# Designing a nanobody against a bacterial DUF4186 domain-containing protein

The target is a bacterial DUF4186 domain-containing protein: MFTTAQERKNALSKSKFRSRFFLSPEDIEYIKKASWPVIRSHAYDFIAQRVAPKHPENDGRQTPYAGHPVFKAQHATATCCRGCLAKWYGIPKGRMLTRGEVDMVVVAIVEWLEEHVGKNKVLPEKKSENQVPELQATFW

The starting nanobody, numbered sequentially rather than by an antibody scheme: QVQLVESGGGLVQAGGSLRLSCAASGFTLSKYSSYWYRQAPGKEREWVAAIRYILGITEYADSVKGRFTISRDNAKNTVYLQMNSLKPEDTAVYYCYVYRGREYWGQGTQVTVSA

The two are predicted to dock like this:
Amino acid sequence: MFTTAQERKNALSKSKFRSRFFLSPEDIEYIKKASWPVIRSHAYDFIAQRVAPKHPENDGRQTPYAGHPVFKAQHATATCCRGCLAKWYGIPKGRMLTRGEVDMVVVAIVEWLEEHVGKNKVLPEKKSENQVPELQATFW
Amino acid sequence: QVQLVESGGGLVQAGGSLRLSCAASGFTLSKYSSYWYRQAPGKEREWVAAIRYILGITEYADSVKGRFTISRDNAKNTVYLQMNSLKPEDTAVYYCYVYRGREYWGQGTQVTVSA
């Protein structure tokens, strides 16, 4: 579908569902306490355990909506299930993800988290234009 | 049932070494990434080292690189932290940590490094 990561990121920013995800103050505190290396390690584990297998459990619903800030990032970046990976990343179903594919997916997750930790969700309206494309959904 | 138990802490002089152990029960440790954190008196807890589930890739905080080594013994279901060239600023309670659907922490083991 998309030929570059930037084209995909642009398309994701136009999705009403994907663009509504945001990090709560509790999510931001959790990230600070855990540290970025640990958050990245969690993302690798979640992808390897829930998404990467050839036949993942709970096909189409591999990623919870709550319980960890990485889960929010996965929904925002469309890295949450094999159907989303096929549609947005061109990674076919029916085989295990390669190591390079896992790395690419984790990069997308961590980049989204890094961008959104700096977006303080204490009632600033949309005055800061540099972060508006990734507004989070509140359906939790 | 799920338990992490640290051991191996103690008092050591600067420049010395200690090996911490974290024995896991109730789950297979090698199926999860394992982490060491530490908390010095009056300070926030800080991450020290990680050994990842996949391929056993290791990572370290800058303050301990080259001095500390994390490793895992799958047969003993145990993760280790080898601490060499210890400094007084390494004095802390050291915690083993695993995320397995939620956070699991050990009770901590005290490491005291005297000048």
């Amino acid at each position: 579908m998309f030929t570059t990561a930037q084209e995909r990121k642009n398309a994701l920013s136009k999705s009403k569902f994907r663009s509504r995800f945001f990090l709560s103050p509790e999510d931001i505190e959790y990230i600070k306490k855990a540290s970025w290396p640990v958050i990245r390690s969690h993302a690798y584990d979640f992808i390897a355990q829930r998404v990467a297998p050839k036949h993942p459990e709970n096909d189409g619903r591999q990623t919870p909506y709550a319980g960890h800030p990485v889960f929010k990032a996965q929904h925002a970046t469309a890295t949450c299930c094999r159907g989303c990976l096929a549609k947005w990343y061109g990674i076919p179903k029916g085989r295990m993800l390669t190591r390079g594919e896992v790395d690419m997916v984790v990069v997308a997750i961590v980049e989204w988290l890094e961008e959104h930790v700096g977006k303080n969700k204490v009632l600033p309206e949309k005055k800061s234009e540099n972060q508006v494309p990734e507004l989070q959904a509140t359906f939790w | 049932q799920v338990q992490l138990v640290e051991s191996g802490g103690g008092l050591v002089q600067a420049g010395g070494s200690l090996r911490l152990s974290c024995a896991a029960s109730g789950f297979t440790l090698s199926k999860y990434s394992s982490y060491w954190y530490r908390q010095a008196p009056g300070k926030e807890r800080e991450w020290v080292a990680a050994i990842r589930y996949i391929l056993g890739i290791t990572e370290y905080a800058d303050s301990v690189k080259g001095r500390f080594t994390i490793s895992r013994d799958n047969a003993k279901n145990t993760v280790y932290l080898q601490m060499n060239s210890l400094k007084p600023e390494d004095t802390a309670v050291y915690y083993c940590y695993v995320y397995r659907g939620r956070e699991y922490w050990g009770q901590g083991t005290q490491v005291t490094v005297s000048a």

All structures and outcomes here are computed rather than measured, with each effect judged by comparing predicted interfaces.

1. What happens with Y53->L + Y97->W, in the binder's CDR2 and CDR3 loops? Predicted binding is greatly reduced, and the starting design remains the incumbent, the best so far. Originally, Y53 lies against target D45 and Q49, while Y97 hydrogen-bonds to target Y30 and rests on H42. Leucine gives up a ring and tryptophan a hydroxyl, but the design has no reliable predicted pose, and neither replacement can be blamed alone.

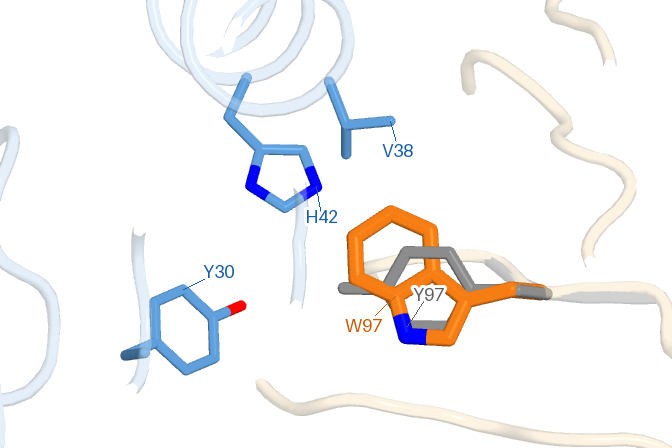
Y97->W is overlaid on the earlier pose near target Y30, V38 and H42, with the old side chain gray, the new one orange and target residues blue. Each close-up shows one of several predicted models, with close polar atoms joined by dashes; the discussion ignores those that don't recur across predictions.

2. How does Y53->K fare on its own? It sharply reduces predicted binding. Lysine could in principle pair with the acidic target D45, but no dependable complex emerges. A flexible, charged chain is probably a poor substitute for the broad ring lying against target D45 and Q49.

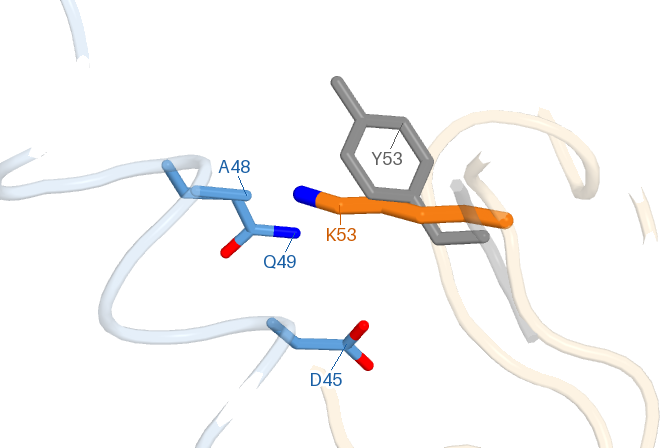
Y53->K is overlaid on the earlier pose beside target D45, A48 and Q49.

3. What about S33->T + Y35->F, both in CDR1? Predicted binding is much reduced, and the binder's placement becomes uncertain. In the incumbent, S33 hydrogen-bonds to target D45, and Y35 sits on V38, S41 and H42 of the same target helix, hydrogen-bonding to S41. Threonine adds a methyl group and phenylalanine drops a hydroxyl, and this design cannot separate their effects.

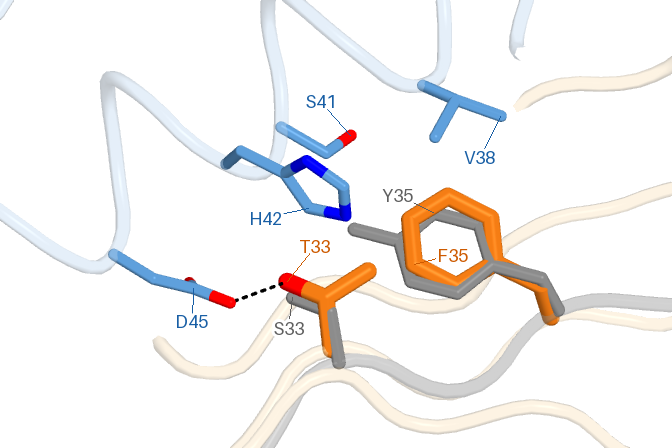
S33->T + Y35->F is shown with target V38, S41, H42 and D45.

4. Where does S33->N + Y99->K lead? To a large reduction in predicted binding, with no trustworthy pose. Asparagine lengthens the side chain facing target D45, while lysine removes a CDR3 ring that nestles against target H42, F46 and H68. That cluster of rings plausibly prefers an aromatic partner, though either replacement could be responsible.

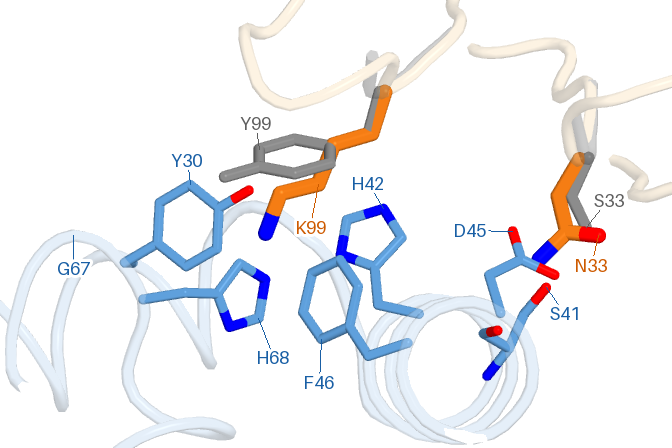
S33->N + Y99->K is overlaid on the earlier pose among target Y30, S41, H42, D45, F46, G67 and H68.

5. What does S33->V do alone? Predicted binding is again greatly reduced, and the complex cannot be modelled with confidence. Valine has no hydroxyl to offer target D45, and its branched side chain needs more room than serine. The lost hydrogen bond, crowding against the helix or both may explain the result.

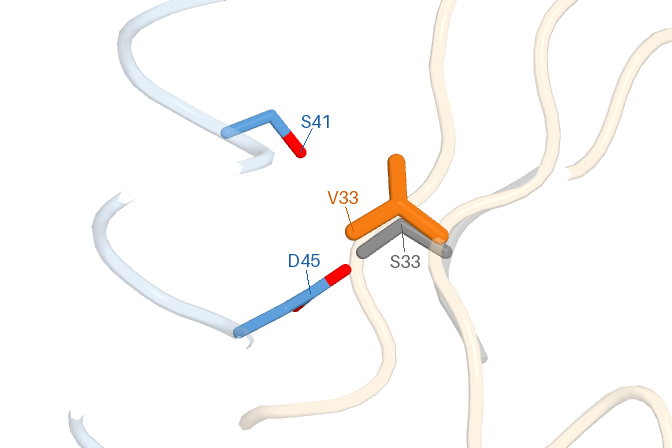
S33->V is overlaid on the earlier pose next to target S41 and D45.

6. How does S33->Y + I54->M compare with the incumbent? Its predicted binding is severely reduced, leaving no reliable contacts to inspect. Tyrosine keeps a hydroxyl but carries it much farther out than serine, probably too far for the original bond to target D45. The effect of replacing I54, a CDR2 residue touching target A48, cannot be separated out.

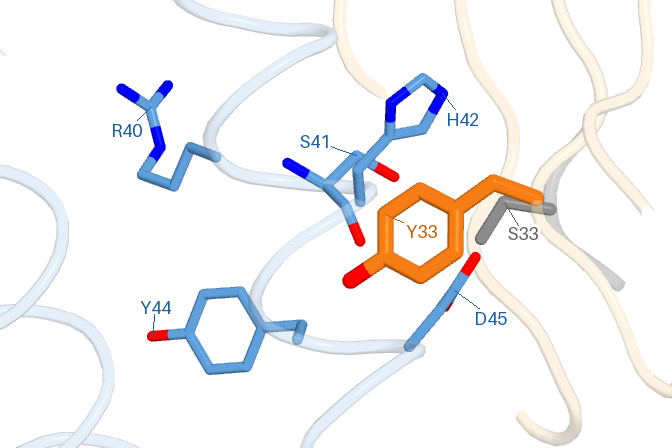
S33->Y is overlaid on the earlier pose with target R40, S41, H42, Y44 and D45.

7. What follows from R52->Q in CDR2? Predicted binding is strongly reduced, and no clear pose is found. R52 leans on target Y44 but also lies near target R99, another positive charge. Glutamine should relieve that repulsion, so the result suggests that, in the starting design, arginine's long reach to Y44 matters more.

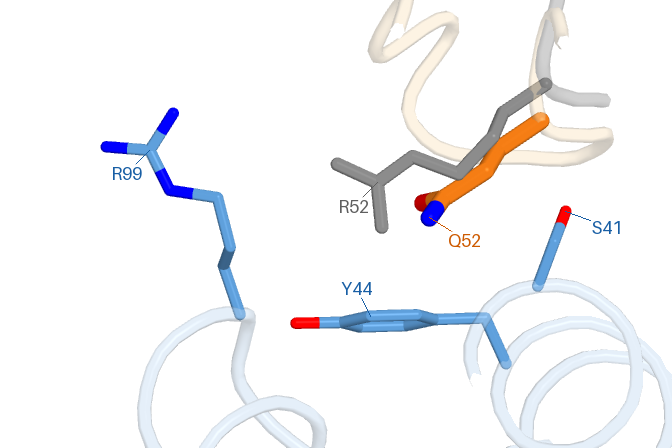
R52->Q is shown with target S41, Y44 and R99.

8. What comes of Y32->N + Y35->F in CDR1? Predicted binding is improved, and both replacements pass into the new incumbent. F35 keeps the ring on target V38, S41 and H42 without the hydrogen bond to S41. Position 32 stays peripheral, with tyrosine grazing target Q49 and asparagine grazing D45 and Q49. Elsewhere, binder S33 gains a backbone hydrogen bond to target D45 and binder Y99 bonds to the backbone of target G67, while binder E103 loses its bond to target Y30 and binder R52 nears the like-charged target R40. A subtle reseating may explain the gain, which belongs to the pair.

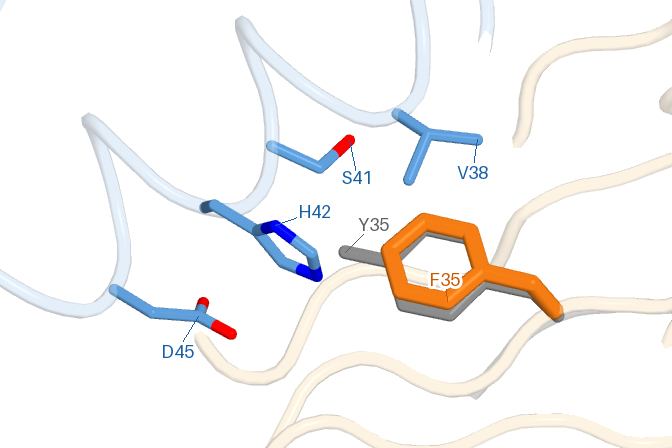
Y35->F is shown with target V38, S41, H42 and D45.

9. What if the binder now takes F35->L? Predicted binding is heavily reduced, with no convincing placement on the target. Leucine is still hydrophobic, but it is branched where phenylalanine is flat. The surface formed by target V38, S41 and H42 appears to need a particular shape as well as a nonpolar partner.

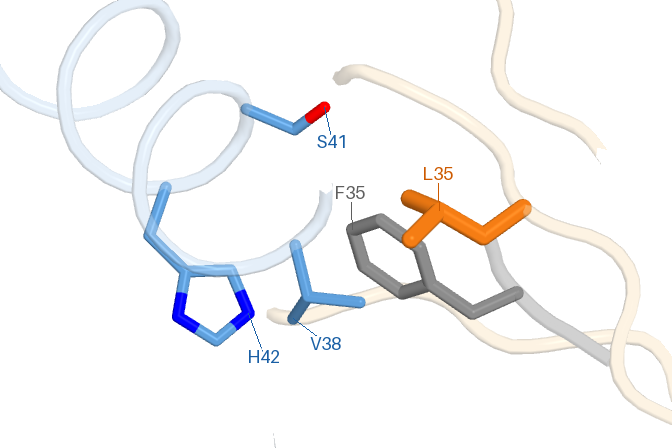
F35->L is shown against target V38, S41 and H42.

10. How does F35->S + I54->M turn out? Predicted binding is reduced. Serine only brushes target V38, giving up the ring's contact with S41 and H42. M54 keeps target A48 and reaches V102, while binder R52 and Y53 settle onto target S41 and A48, respectively. These additions may partly offset the missing ring, which could be why this design suffers less than the leucine one.

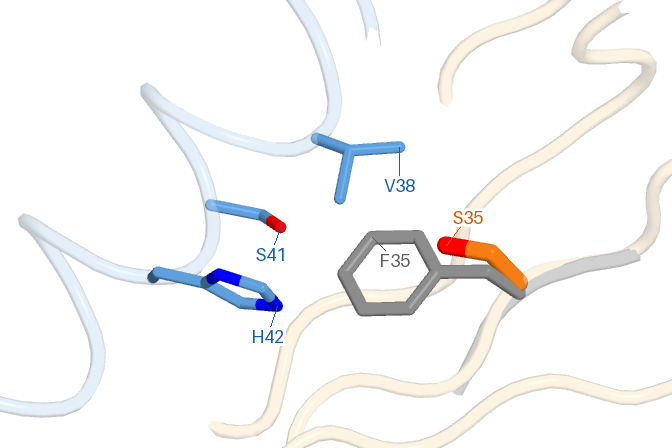
F35->S is shown against target V38, S41 and H42.

11. What is the effect of Y97->W by itself? A large reduction in predicted binding, without a credible pose. Tryptophan lacks the hydroxyl that Y97 presents to target Y30, and its wider rings may fit poorly by target H42. This replacement could have been enough to sink the first design, so leucine at binder position 53 remains an open question.

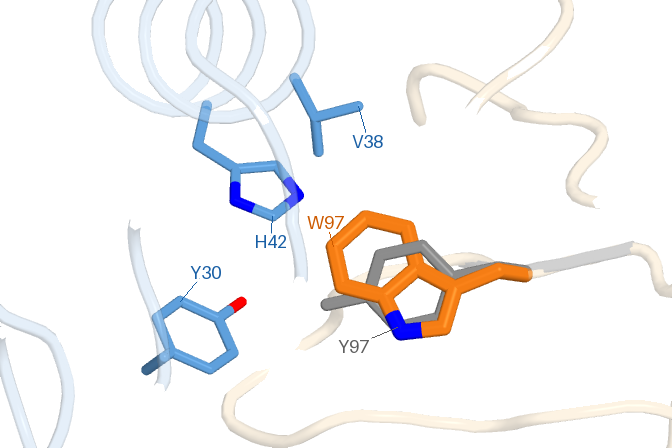
Y97->W is overlaid on the earlier pose near target Y30, V38 and H42.

12. What does I54->Y bring? It improves predicted binding and joins the incumbent. Isoleucine rests only on target A48, whereas tyrosine spans Y44, A48 and V102, a largely nonpolar patch that seems to suit a broad ring. Its CDR2 neighbours also engage more closely: R52 touches and hydrogen-bonds to target S41, and Y53 meets target A48.

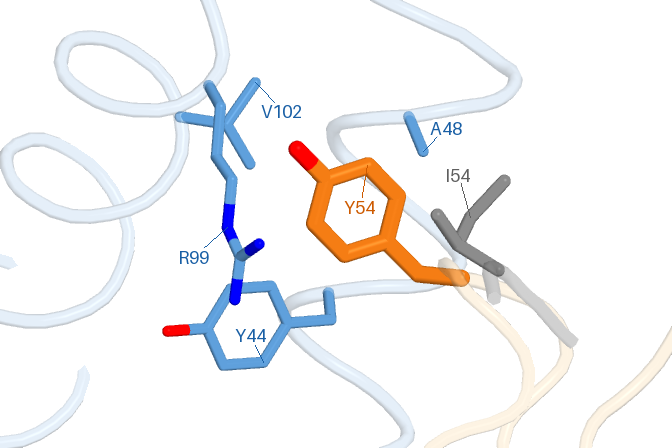
I54->Y is shown with target Y44, A48, R99 and V102.

13. How does the binder respond to S33->L + R52->P? Its predicted binding is greatly reduced and its position is left in doubt. Leucine cannot make serine's side-chain hydrogen bond to target D45. Proline cannot reproduce arginine's bond to target S41 or its reach to Y44, and it constrains the backbone. Either replacement might be enough to unseat the binder.

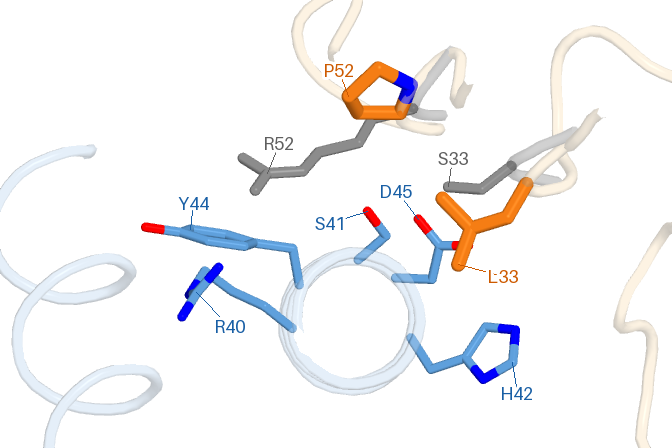
S33->L + R52->P is overlaid on the earlier pose with target R40, S41, H42, Y44 and D45.

14. And R52->H alone? Predicted binding is reduced. Histidine still touches target S41 and avoids arginine's charge conflict with target R40, but it loses both the hydrogen bond to S41 and the contact with Y44. Binder S33 picks up a bond to S41, apparently without making up the difference.

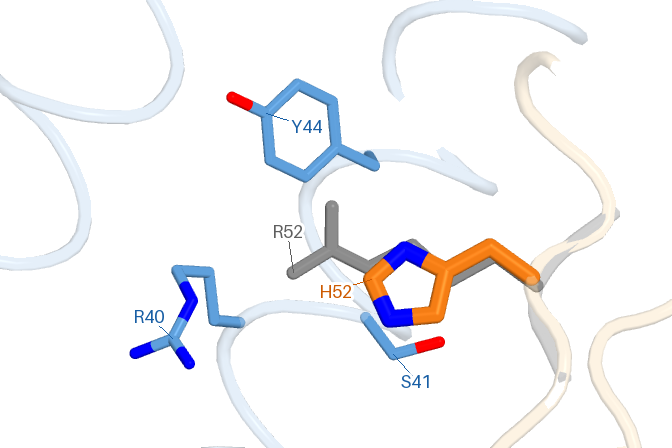
R52->H is shown with target R40, S41 and Y44.

15. What results from Y54->D? The replacement reduces predicted binding. Aspartate forms a salt bridge with target R99 but abandons the ring's contacts with Y44, A48 and V102. Binder R52 also loses its hydrogen bond to target S41, although it no longer lies close to R40. Covering the nonpolar patch seems worth more than pairing with the charge beside it.

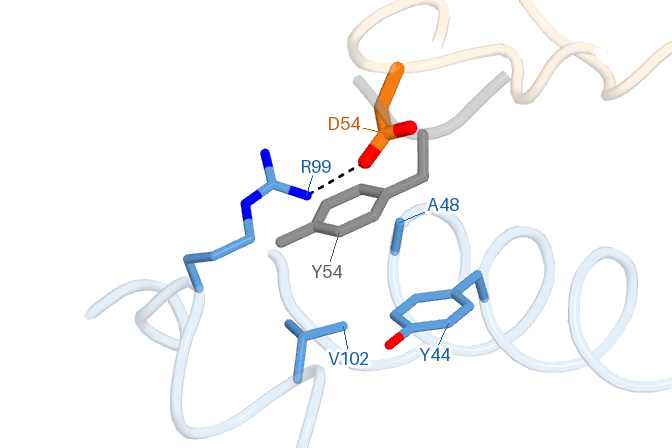
Y54->D is shown with target Y44, A48, R99 and V102.

16. What does R52->Q do in the present incumbent? Predicted binding is essentially unchanged, and R52 stays. Glutamine gives up target Y44 and the repulsion from R40 but, unlike histidine, keeps the hydrogen bond to S41. Binder L55 now meets target Y44 and binder Y54 meets target R99, while binder Y53 leaves target A48. The same replacement is very costly in the starting design, so the intervening changes, perhaps Y54 covering Y44, seem to make arginine dispensable.

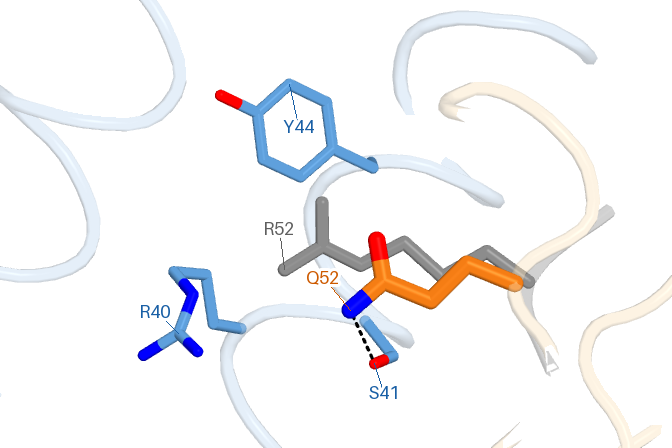
R52->Q is shown with target R40, S41 and Y44.

17. How does E103->M in CDR3 play out? Predicted binding is improved, making this design the incumbent. Glutamate rests on target Y30, no longer hydrogen-bonded to it. Methionine keeps that contact and extends to L135, Q136 and F139 near the target's C-terminus. Binder Y97 and framework W105 also close against target F139, with W105 hydrogen-bonding to its backbone. Exchanging a charge for a flexible nonpolar chain plausibly lets this hydrophobic cluster form.

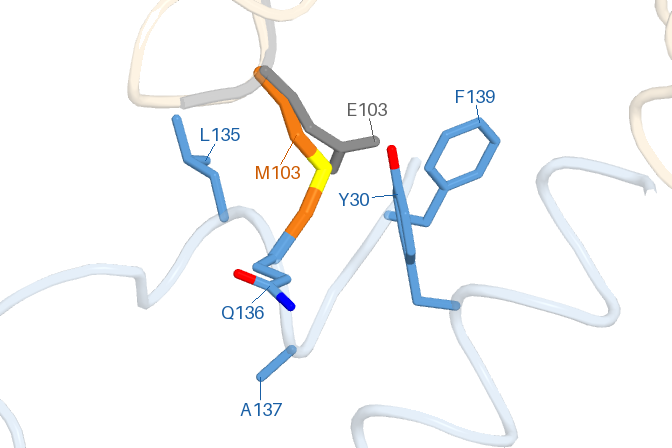
E103->M is shown with target Y30, L135, Q136, A137 and F139.

18. What happens with F35->W? Predicted binding is greatly reduced, so F35 stays. Tryptophan still lies on target V38, S41 and H42, but other contacts shift. Binder Y97 hydrogen-bonds to target H42 instead of Y30, framework Y37 no longer nestles against target A34, and binder E59 loses a salt bridge with target R40. The larger side chain probably pushes the surrounding interface out of register.

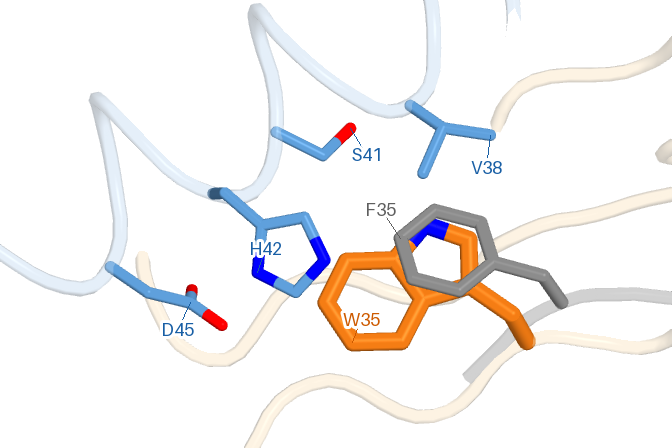
F35->W is shown with target V38, S41, H42 and D45.

The best design overall carries Y32->N + Y35->F + I54->Y + E103->M. Its predicted binding is greatly improved over the start, and its interface is modelled with confidence.

Its sequence is: QVQLVESGGGLVQAGGSLRLSCAASGFTLSKNSSFWYRQAPGKEREWVAAIRYYLGITEYADSVKGRFTISRDNAKNTVYLQMNSLKPEDTAVYYCYVYRGRMYWGQGTQVTVSA

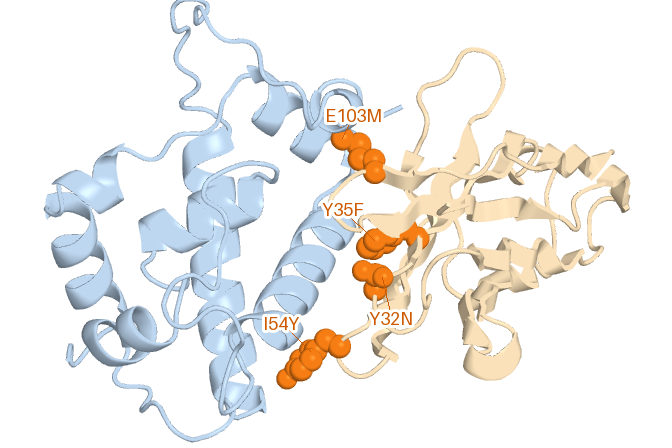
The whole final complex is shown with the target pale blue, the binder pale orange and the side chains that differ from the start as orange spheres.

The predictions favor a binder that lays aromatic side chains along the target helix from P37 to Q49 and secures them with well-placed hydrogen bonds. At the centre, they favor a small serine at binder position 33, bonded to target D45, and a single aromatic ring at 35, with phenylalanine in the best design. In CDR3, they favor keeping Y97 for its bond to target Y30. Binder Y99 also seems worth keeping against target H42, F46 and H68, though it is never replaced alone. Framework Y37 and W47 add contacts around target V38 but are untested.

The clearest individual gains come from covering more nonpolar surface: tyrosine at binder position 54 over target Y44, A48 and V102, and methionine at 103 between target Y30 and the C-terminal segment. Binder position 53 does better with tyrosine than lysine. Position 52 accepts arginine or, in the later background that includes Y54, glutamine, both hydrogen-bonding to target S41.

The predictions disfavor enlarging binder S33, putting tryptophan at 35 or 97, removing the ring at 35, and trading a well-seated aromatic side chain for a charged one, even when an opposite charge lies nearby on the target.